Researcher: The target is the crossover junction endodeoxyribonuclease RuvC: MVILGIDPGTATTGYGVVETTPKLTWAAHGTIDTPKNKPAKDRLLLLEQGLRQLFKKYRPDLLCVERLYFFKNAKTALPVSEAKGVVLLVAAHTNVSLREFTPLQAKMAVTGYGKAQKIQVQRMVQQILGLTALPRPDDAADALALAIAGSVLTRSGK

The starting nanobody, numbered sequentially rather than by an antibody scheme, is: ELQLVESGGGLVQAGGSLTVSCAASGRTSGIYAMGWSRQAPGKERELVAGIYLGRYIIYADSVKGRFTISRDNAKNTLYLQMNSLKPEDTAMYYCAAAELRPDDDGDYEFVQYWGQGTQVTVSG

In silico complex, binder last:
């Protein structure tokens, strides 16, 4: 099974790809970057194109994305929600299974401790996937954490 | 319900060694992670070592190379071997487990279990 994790963002969307069989292994991680000086419609189009390339290359069986419930800052909430909307639309077009995780759920899934520090989550991602260094940038590390969280669900047979 | 019982804590001199253990009993289905956390006086609880999906092991930087986590699946017992102990390792050591269970809405719930703790005191 191939799992794609996505951390949507206004300028940068993180992605992480893992394979679950015969054991959980790293396949890829990185970012889809969009130019800050482009209109929102063009940035969202670039995001959609980058996601389609990831789906074509890795053919994921499961997509894991961050679930956001509440924002105190409407300026950051709207662009993140727009980016997530593109992710959801691409998932719908490819008919890929989707799971959502809150930040707390992702920390629990990766470390077994909901108050884990960011560095502890990154260390666990590194150890689980056998990486020689901490995954970078942070958005890609977060996306790998979401993919690992998805692997916990597939281990339970759901 | 899952029960976690730690044992093996005590007083030890700096540079010494100690092994703590955690016996797990009750329902263990859905447990995907087990580990050790510690809480020193006046500090927040911190993750020390963990076993994820029965095979992936992590250590906090402060204990790497000195502590070894292991599990005996037949006895449902988790161990932490602590070598080259320092006064800074003085803390209450808690066994922890994490369970994934589905909820009624087709979503999921992550549940954290804790033991009562065992005191490790490093003198010198």
């Amino acid at each position: 099974m191939v799992i794609l994790g996505i951390d949507p963002g206004t300028a940068t969307t993180g992605y992480g790809v893992v394979e679950t069989t015969p054991k959980l292994t790293w396949a890829a991680h990185g970012t889809i970057d969009t130019p800050k000086n482009k209109p929102a419609k063009d940035r969202l189009l670039l995001l959609e194109q980058g996601l389609r390339q990831l789906f074509k290359k890795y053919r994921p069986d499961l997509l894991c994305v961050e679930r956001l419930y509440f924002f105190k800052n409407a300026k950051t909430a709207l662009p993140v929600s727009e980016a997530k909307g593109v992710v959801l639309l691409v998932a719908a077009h490819t008919n890929v299974s989707l799971r959502e995780f809150t930040p707390l759920q992702a920390k629990m899934a990766v470390t077994g401790y909901g108050k884990a520090q960011k560095i502890q989550v990154q260390r666990m991602v590194q150890q689980i996937l056998g990486l020689t260094a901490l995954p970078r940038p942070d958005d890609a590390a977060d996306a790998l954490a979401l993919a690992i969280a998805g692997s916990v669900l597939t281990r339970s047979g759901k | 319900e899952l029960q976690l019982v730690e044992s093996g804590g005590g007083l030890v001199q700096a540079g010494g060694s100690l092994t703590v253990s955690c016996a797990a009993s009750g329902r263990t289905s859905g447990i995907y992670a087990m580990g050790w956390s510690r809480q020193a006086p006046g500090k927040e609880r911190e993750l020390v070592a963990g076993i994820y999906l029965g095979r992936y092991i992590i250590y906090a930087d402060s204990v790497k190379g000195r502590f070894t986590i292991s599990r005996d699946n037949a006895k449902n017992t988790l161990y932490l071997q602590m070598n080259s102990l320092k006064p800074e390792d003085t803390a209450m050591y808690y066994c922890a487990a994490a369970e994934l269970r589905p909820d009624d809405d087709g979503d999921y719930e992550f549940v954290q279990y804790w033991g009562q703790g065992t005191q490790v005191t490093v003198s010198g």

Modeller: All structures and binding changes here are computed predictions for each variant, not measurements.

Researcher: What does Y52F, in the binder's CDR2, do?

Modeller: It comes out level with the start in the prediction. Losing the hydroxyl removes a hydrogen bond to the backbone of target A109, and contact with M124 goes too. The ring still lies against target A109, V110, I128, I148 and V152, which suggests the hydroxyl is dispensable. The start remains the working design.

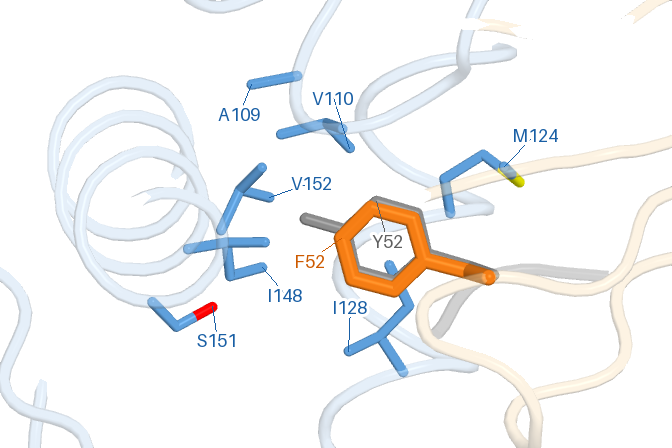
Y52F near target A109, V110, M124 and V152, with the old side chain gray, the new one orange and target residues blue. The close-ups each come from a single predicted structure, whose polar contacts are dashed; the discussion ignores those that don't recur across predictions.

Researcher: And I57E, further along CDR2?

Modeller: The prediction is about even. Isoleucine and glutamate both only graze target Q127, so the new charge probably has little to interact with. Binder Y108 also loses contact with target R99. I57 stays.

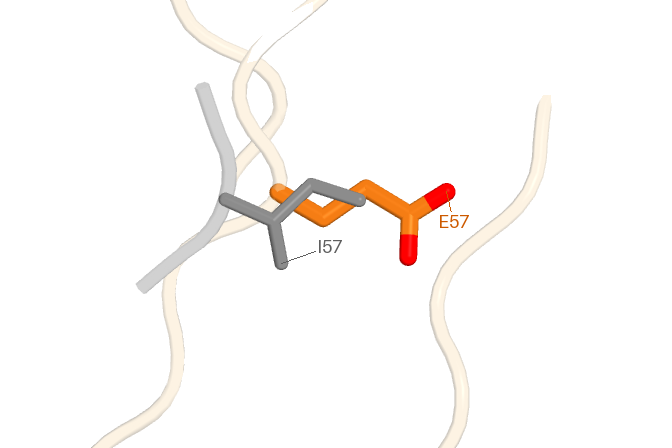
I57E, with no target residue near enough to draw.

Researcher: How does Y108N in CDR3 fare?

Modeller: It also comes out level, so Y108 stays. Tyrosine rests against target R99 and L153, whereas asparagine makes a hydrogen bond through its backbone to target Q105. The new bond may offset the lost packing, or neither may matter much.

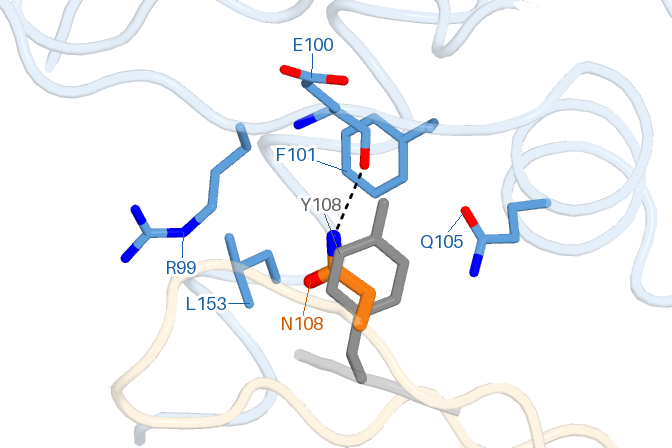
Y108N beside target R99, Q105 and L153.

Researcher: What about V111F in the same loop?

Modeller: That falls far behind in the prediction and is dropped. Valine only brushes target M108, yet with phenylalanine the binder has no reliable placement. The larger ring may crowd the interface or disturb CDR3, though the contacts cannot settle that.

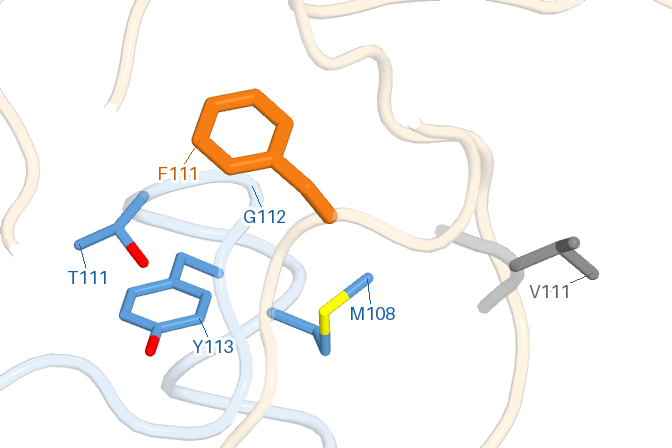
V111F laid onto the earlier design's pose, near target M108, G112 and Y113.

Researcher: What happens with G106R, also in CDR3?

Modeller: Predicted binding hardly moves. Glycine has no consistent target contact, while arginine forms a hydrogen bond to target R67. That bond uses the binder's backbone, so the added side chain appears to offer little. G106 stays.

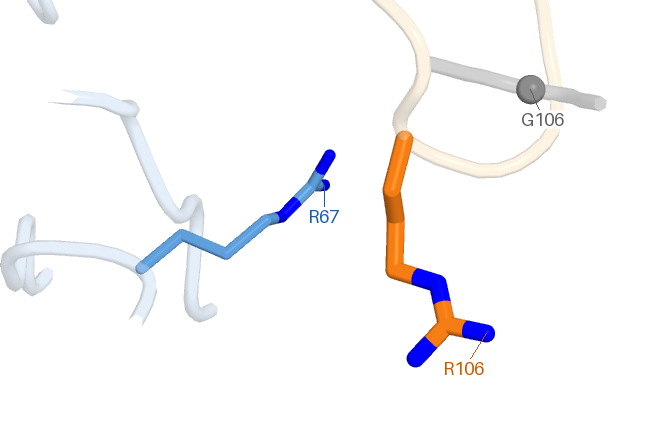
G106R near target R67, with the old binder laid onto the new pose.

Researcher: And Q112Y, toward the end of CDR3?

Modeller: It comes out behind in the prediction. Glutamine lies against target M108 and hydrogen bonds to the backbone of G112. Tyrosine touches target M108, G112 and Y113 but lacks that bond, and binder Y108 loses target R99. Broader packing seems a poor substitute for a well-placed amide, so Q112 stays.

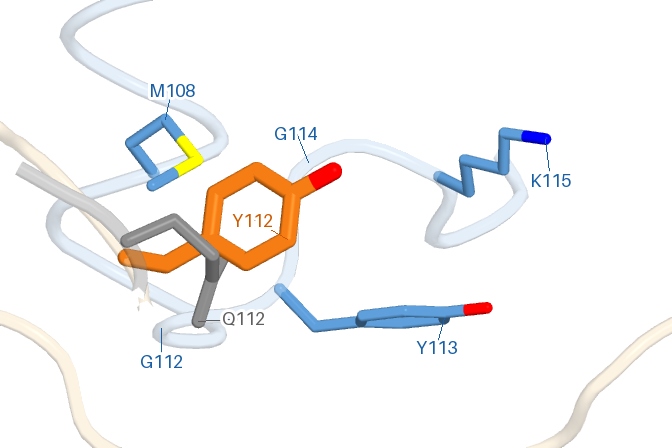
Q112Y beside target M108, G112 and Y113.

Researcher: Back in CDR2, what does I58Y do?

Modeller: This mutation comes out ahead in the prediction and joins the working design. Both side chains sit against the target's helical M124 and Q127, so the contacts don't readily explain the gain; a flat ring may cover that surface better. Binder Y108 again loses target R99, a loss that has now accompanied level, worse and better outcomes.

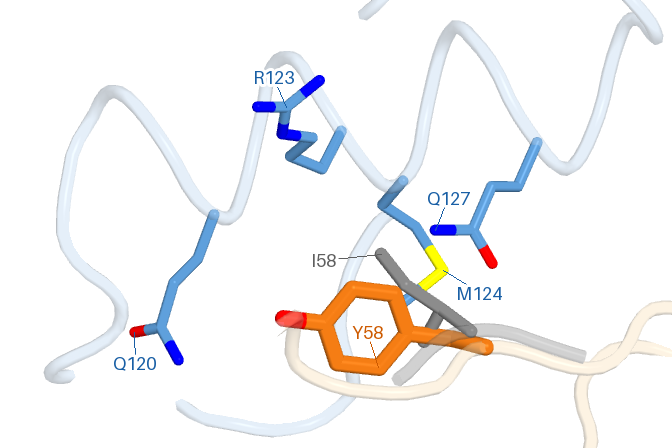
I58Y beside target Q120, R123, M124 and Q127.

Researcher: With Y58 in place, how does F110I in CDR3 compare?

Modeller: The two are about level in the prediction. Isoleucine keeps target M108 and A109, gives up F101 and Q105, and reaches L153. Elsewhere, binder Y58 gains a hydrogen bond to target Q120 while binder Y56 loses its bond to target L24, among other rearrangements. A smaller hydrophobic residue seems tolerated, but F110 stays.

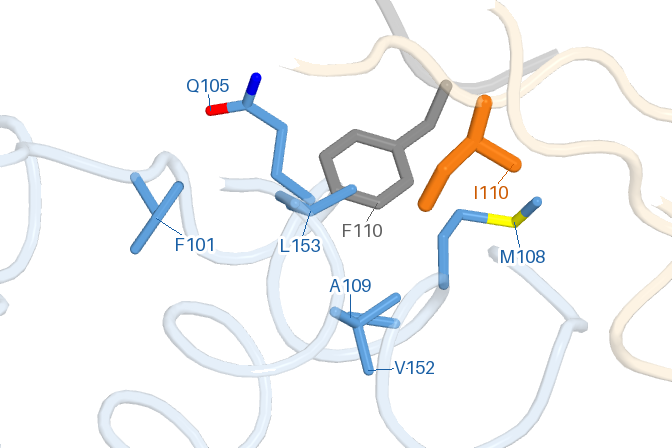
F110I among target F101, Q105, M108, A109 and L153.

Researcher: What about Y56W in CDR2?

Modeller: It comes out even and is not kept. Tyrosine touches target L24 and I128 and hydrogen bonds to the L24 backbone; tryptophan retains only I128. Binder L47 picks up contact with target Y113 and a backbone hydrogen bond to Q120, which might compensate.

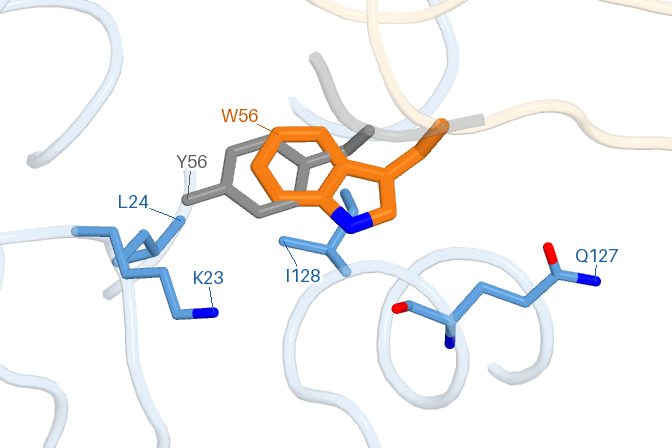
Y56W near target L24, Q127 and I128.

Researcher: And a smaller residue there, Y56V?

Modeller: Level again in the prediction, although valine gives up target L24 and I128 and finds no lasting replacement. Together, these rounds suggest that Y56's contacts contribute little. The working design is unchanged.

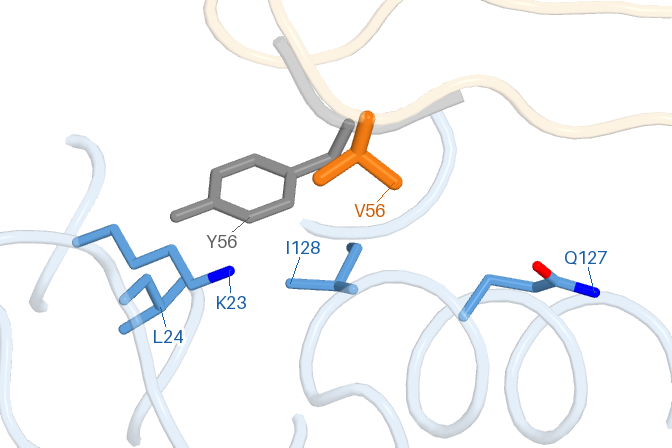
Y56V near target L24, Q127 and I128.

Researcher: How does V111F in CDR3 behave now that the binder carries Y58?

Modeller: It comes out far behind the working design in the prediction. Valine's light touch on target M108 again gives way to a complex that cannot be placed with confidence. The same result in both backgrounds suggests the ring itself fits poorly, and V111 stays.

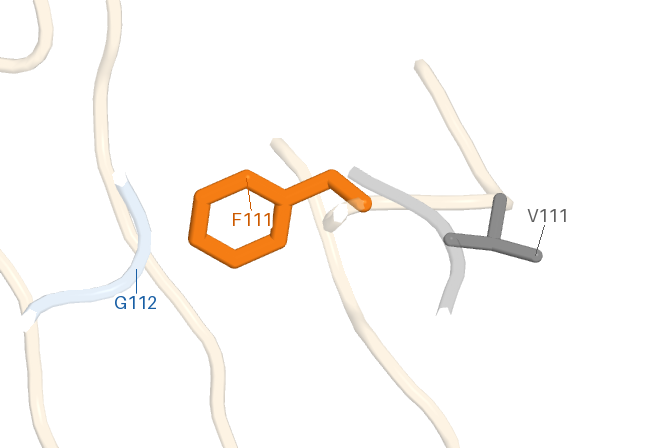
V111F near target G112.

Researcher: What does I57T in CDR2 change?

Modeller: The prediction stays level, and I57 is retained. Threonine, like isoleucine and glutamate, merely skims target Q127. With hydrophobic, charged and small polar residues faring alike, this side chain appears peripheral.

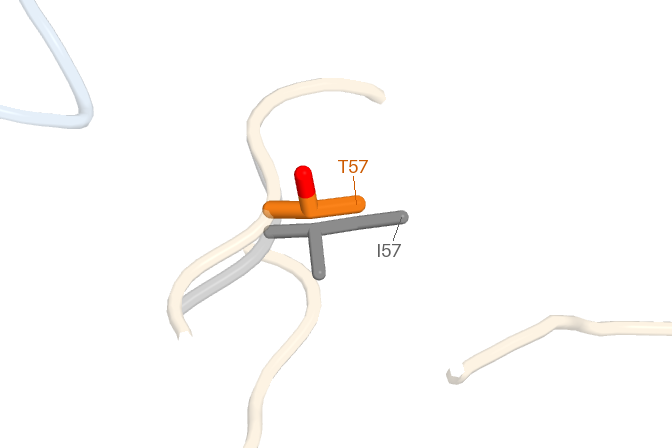
I57T, with no target residue close enough to show.

Researcher: And Y52V, in the same loop?

Modeller: Valine comes out ahead in the prediction and is carried forward. In the Y58 design, Y52 sits differently than at the start, touching target V110, T111 and M124 and hydrogen bonding to the T111 backbone. Valine keeps the packing against T111 and M124, and binder L47 gains target Y113. Since removing only the hydroxyl was neutral, reduced bulk may be what helps, perhaps by making room for Y58. But Y52F was tried before Y58 arrived, so the comparison is imperfect.

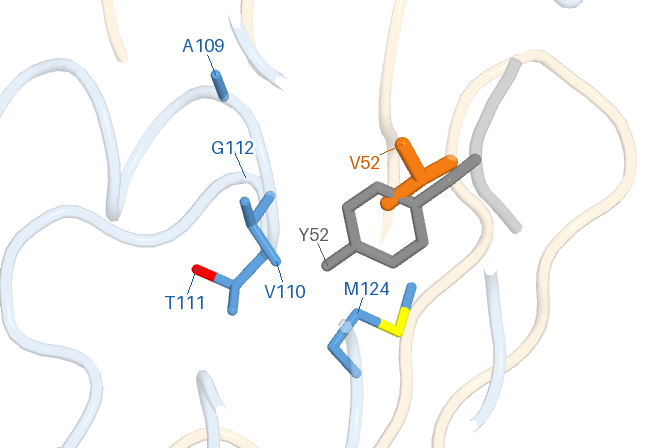
Y52V beside target V110, T111 and M124.

Researcher: What about its neighbour, L53R?

Modeller: The prediction puts it ahead, and it enters the working design. Leucine rests on target V152, whereas arginine only brushes L24 and V152, and the whole binder shifts. Binder L47, V52 and Y56 gain packing against target Q120, V110 and Q127, respectively, while binder Y32, R45 and Y56 lose hydrogen bonds to target M108, Y113 and L24. Arginine forms no salt bridge, so the benefit may come from the new seating.

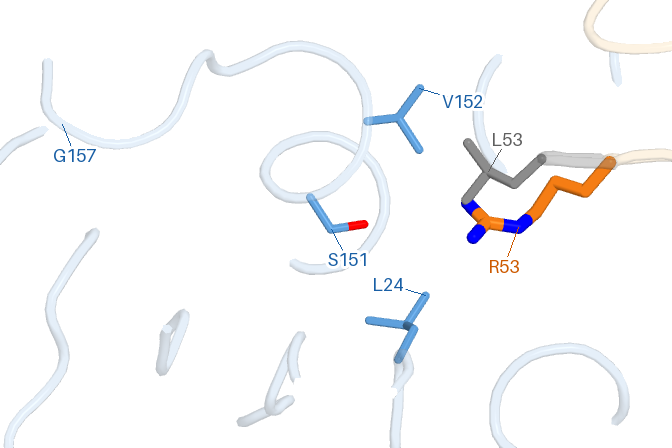
L53R near target L24, S151, V152 and G157.

Researcher: How does M34I in CDR1 fare?

Modeller: It comes out level and is not kept. Neither residue holds a contact with the target. Binder Y58 trades its packing and hydrogen bond at target T111 for contact with Q120 and R123, and binder D107 gains packing against target R99, with no clear net effect on predicted binding.

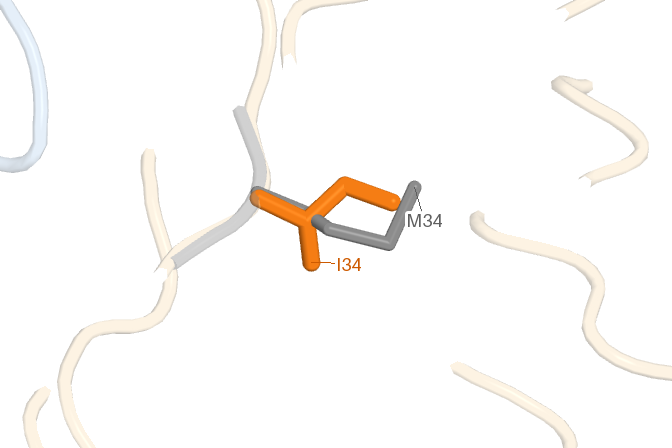
M34I, with no target residue within drawing distance.

Researcher: Which design ranks highest overall?

Modeller: The one carrying I58Y, Y52V and L53R, which comes out far ahead of the start with a confidently predicted interface: ELQLVESGGGLVQAGGSLTVSCAASGRTSGIYAMGWSRQAPGKERELVAGIVRGRYIYYADSVKGRFTISRDNAKNTLYLQMNSLKPEDTAMYYCAAAELRPDDDGDYEFVQYWGQGTQVTVSG

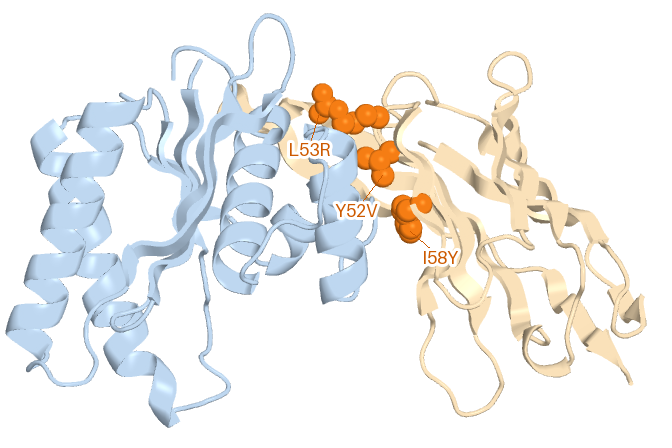
The final complex, with the target pale blue, the binder pale orange and the side chains from Y52V, L53R and I58Y as orange spheres.

Researcher: What does this target want from a binder?

Modeller: The predictions favor hydrophobic cover over its helices, edged with hydrogen bonds to its backbone. Compact V52 and aromatic Y58 on the binder share target T111 and M124, with Y58 bonding to the T111 backbone. Binder Y32, L100 and F110 cover the patch formed by target M108, A109, V152 and L153. Glutamine at binder 112, bonded to target G112, is preferred over tyrosine, and arginine at binder 53 over leucine, possibly through its effect on the pose.

Binder L47 and W114 also rest against target Y113, and binder D61 and D107 form salt bridges with target R123 and R99, though no mutation tests their importance. Binder positions 34, 56, 57, 106, 108 and 110 tolerate the substitutions tried. Above all, the predictions favor keeping the small valine at binder 111 and avoiding phenylalanine there.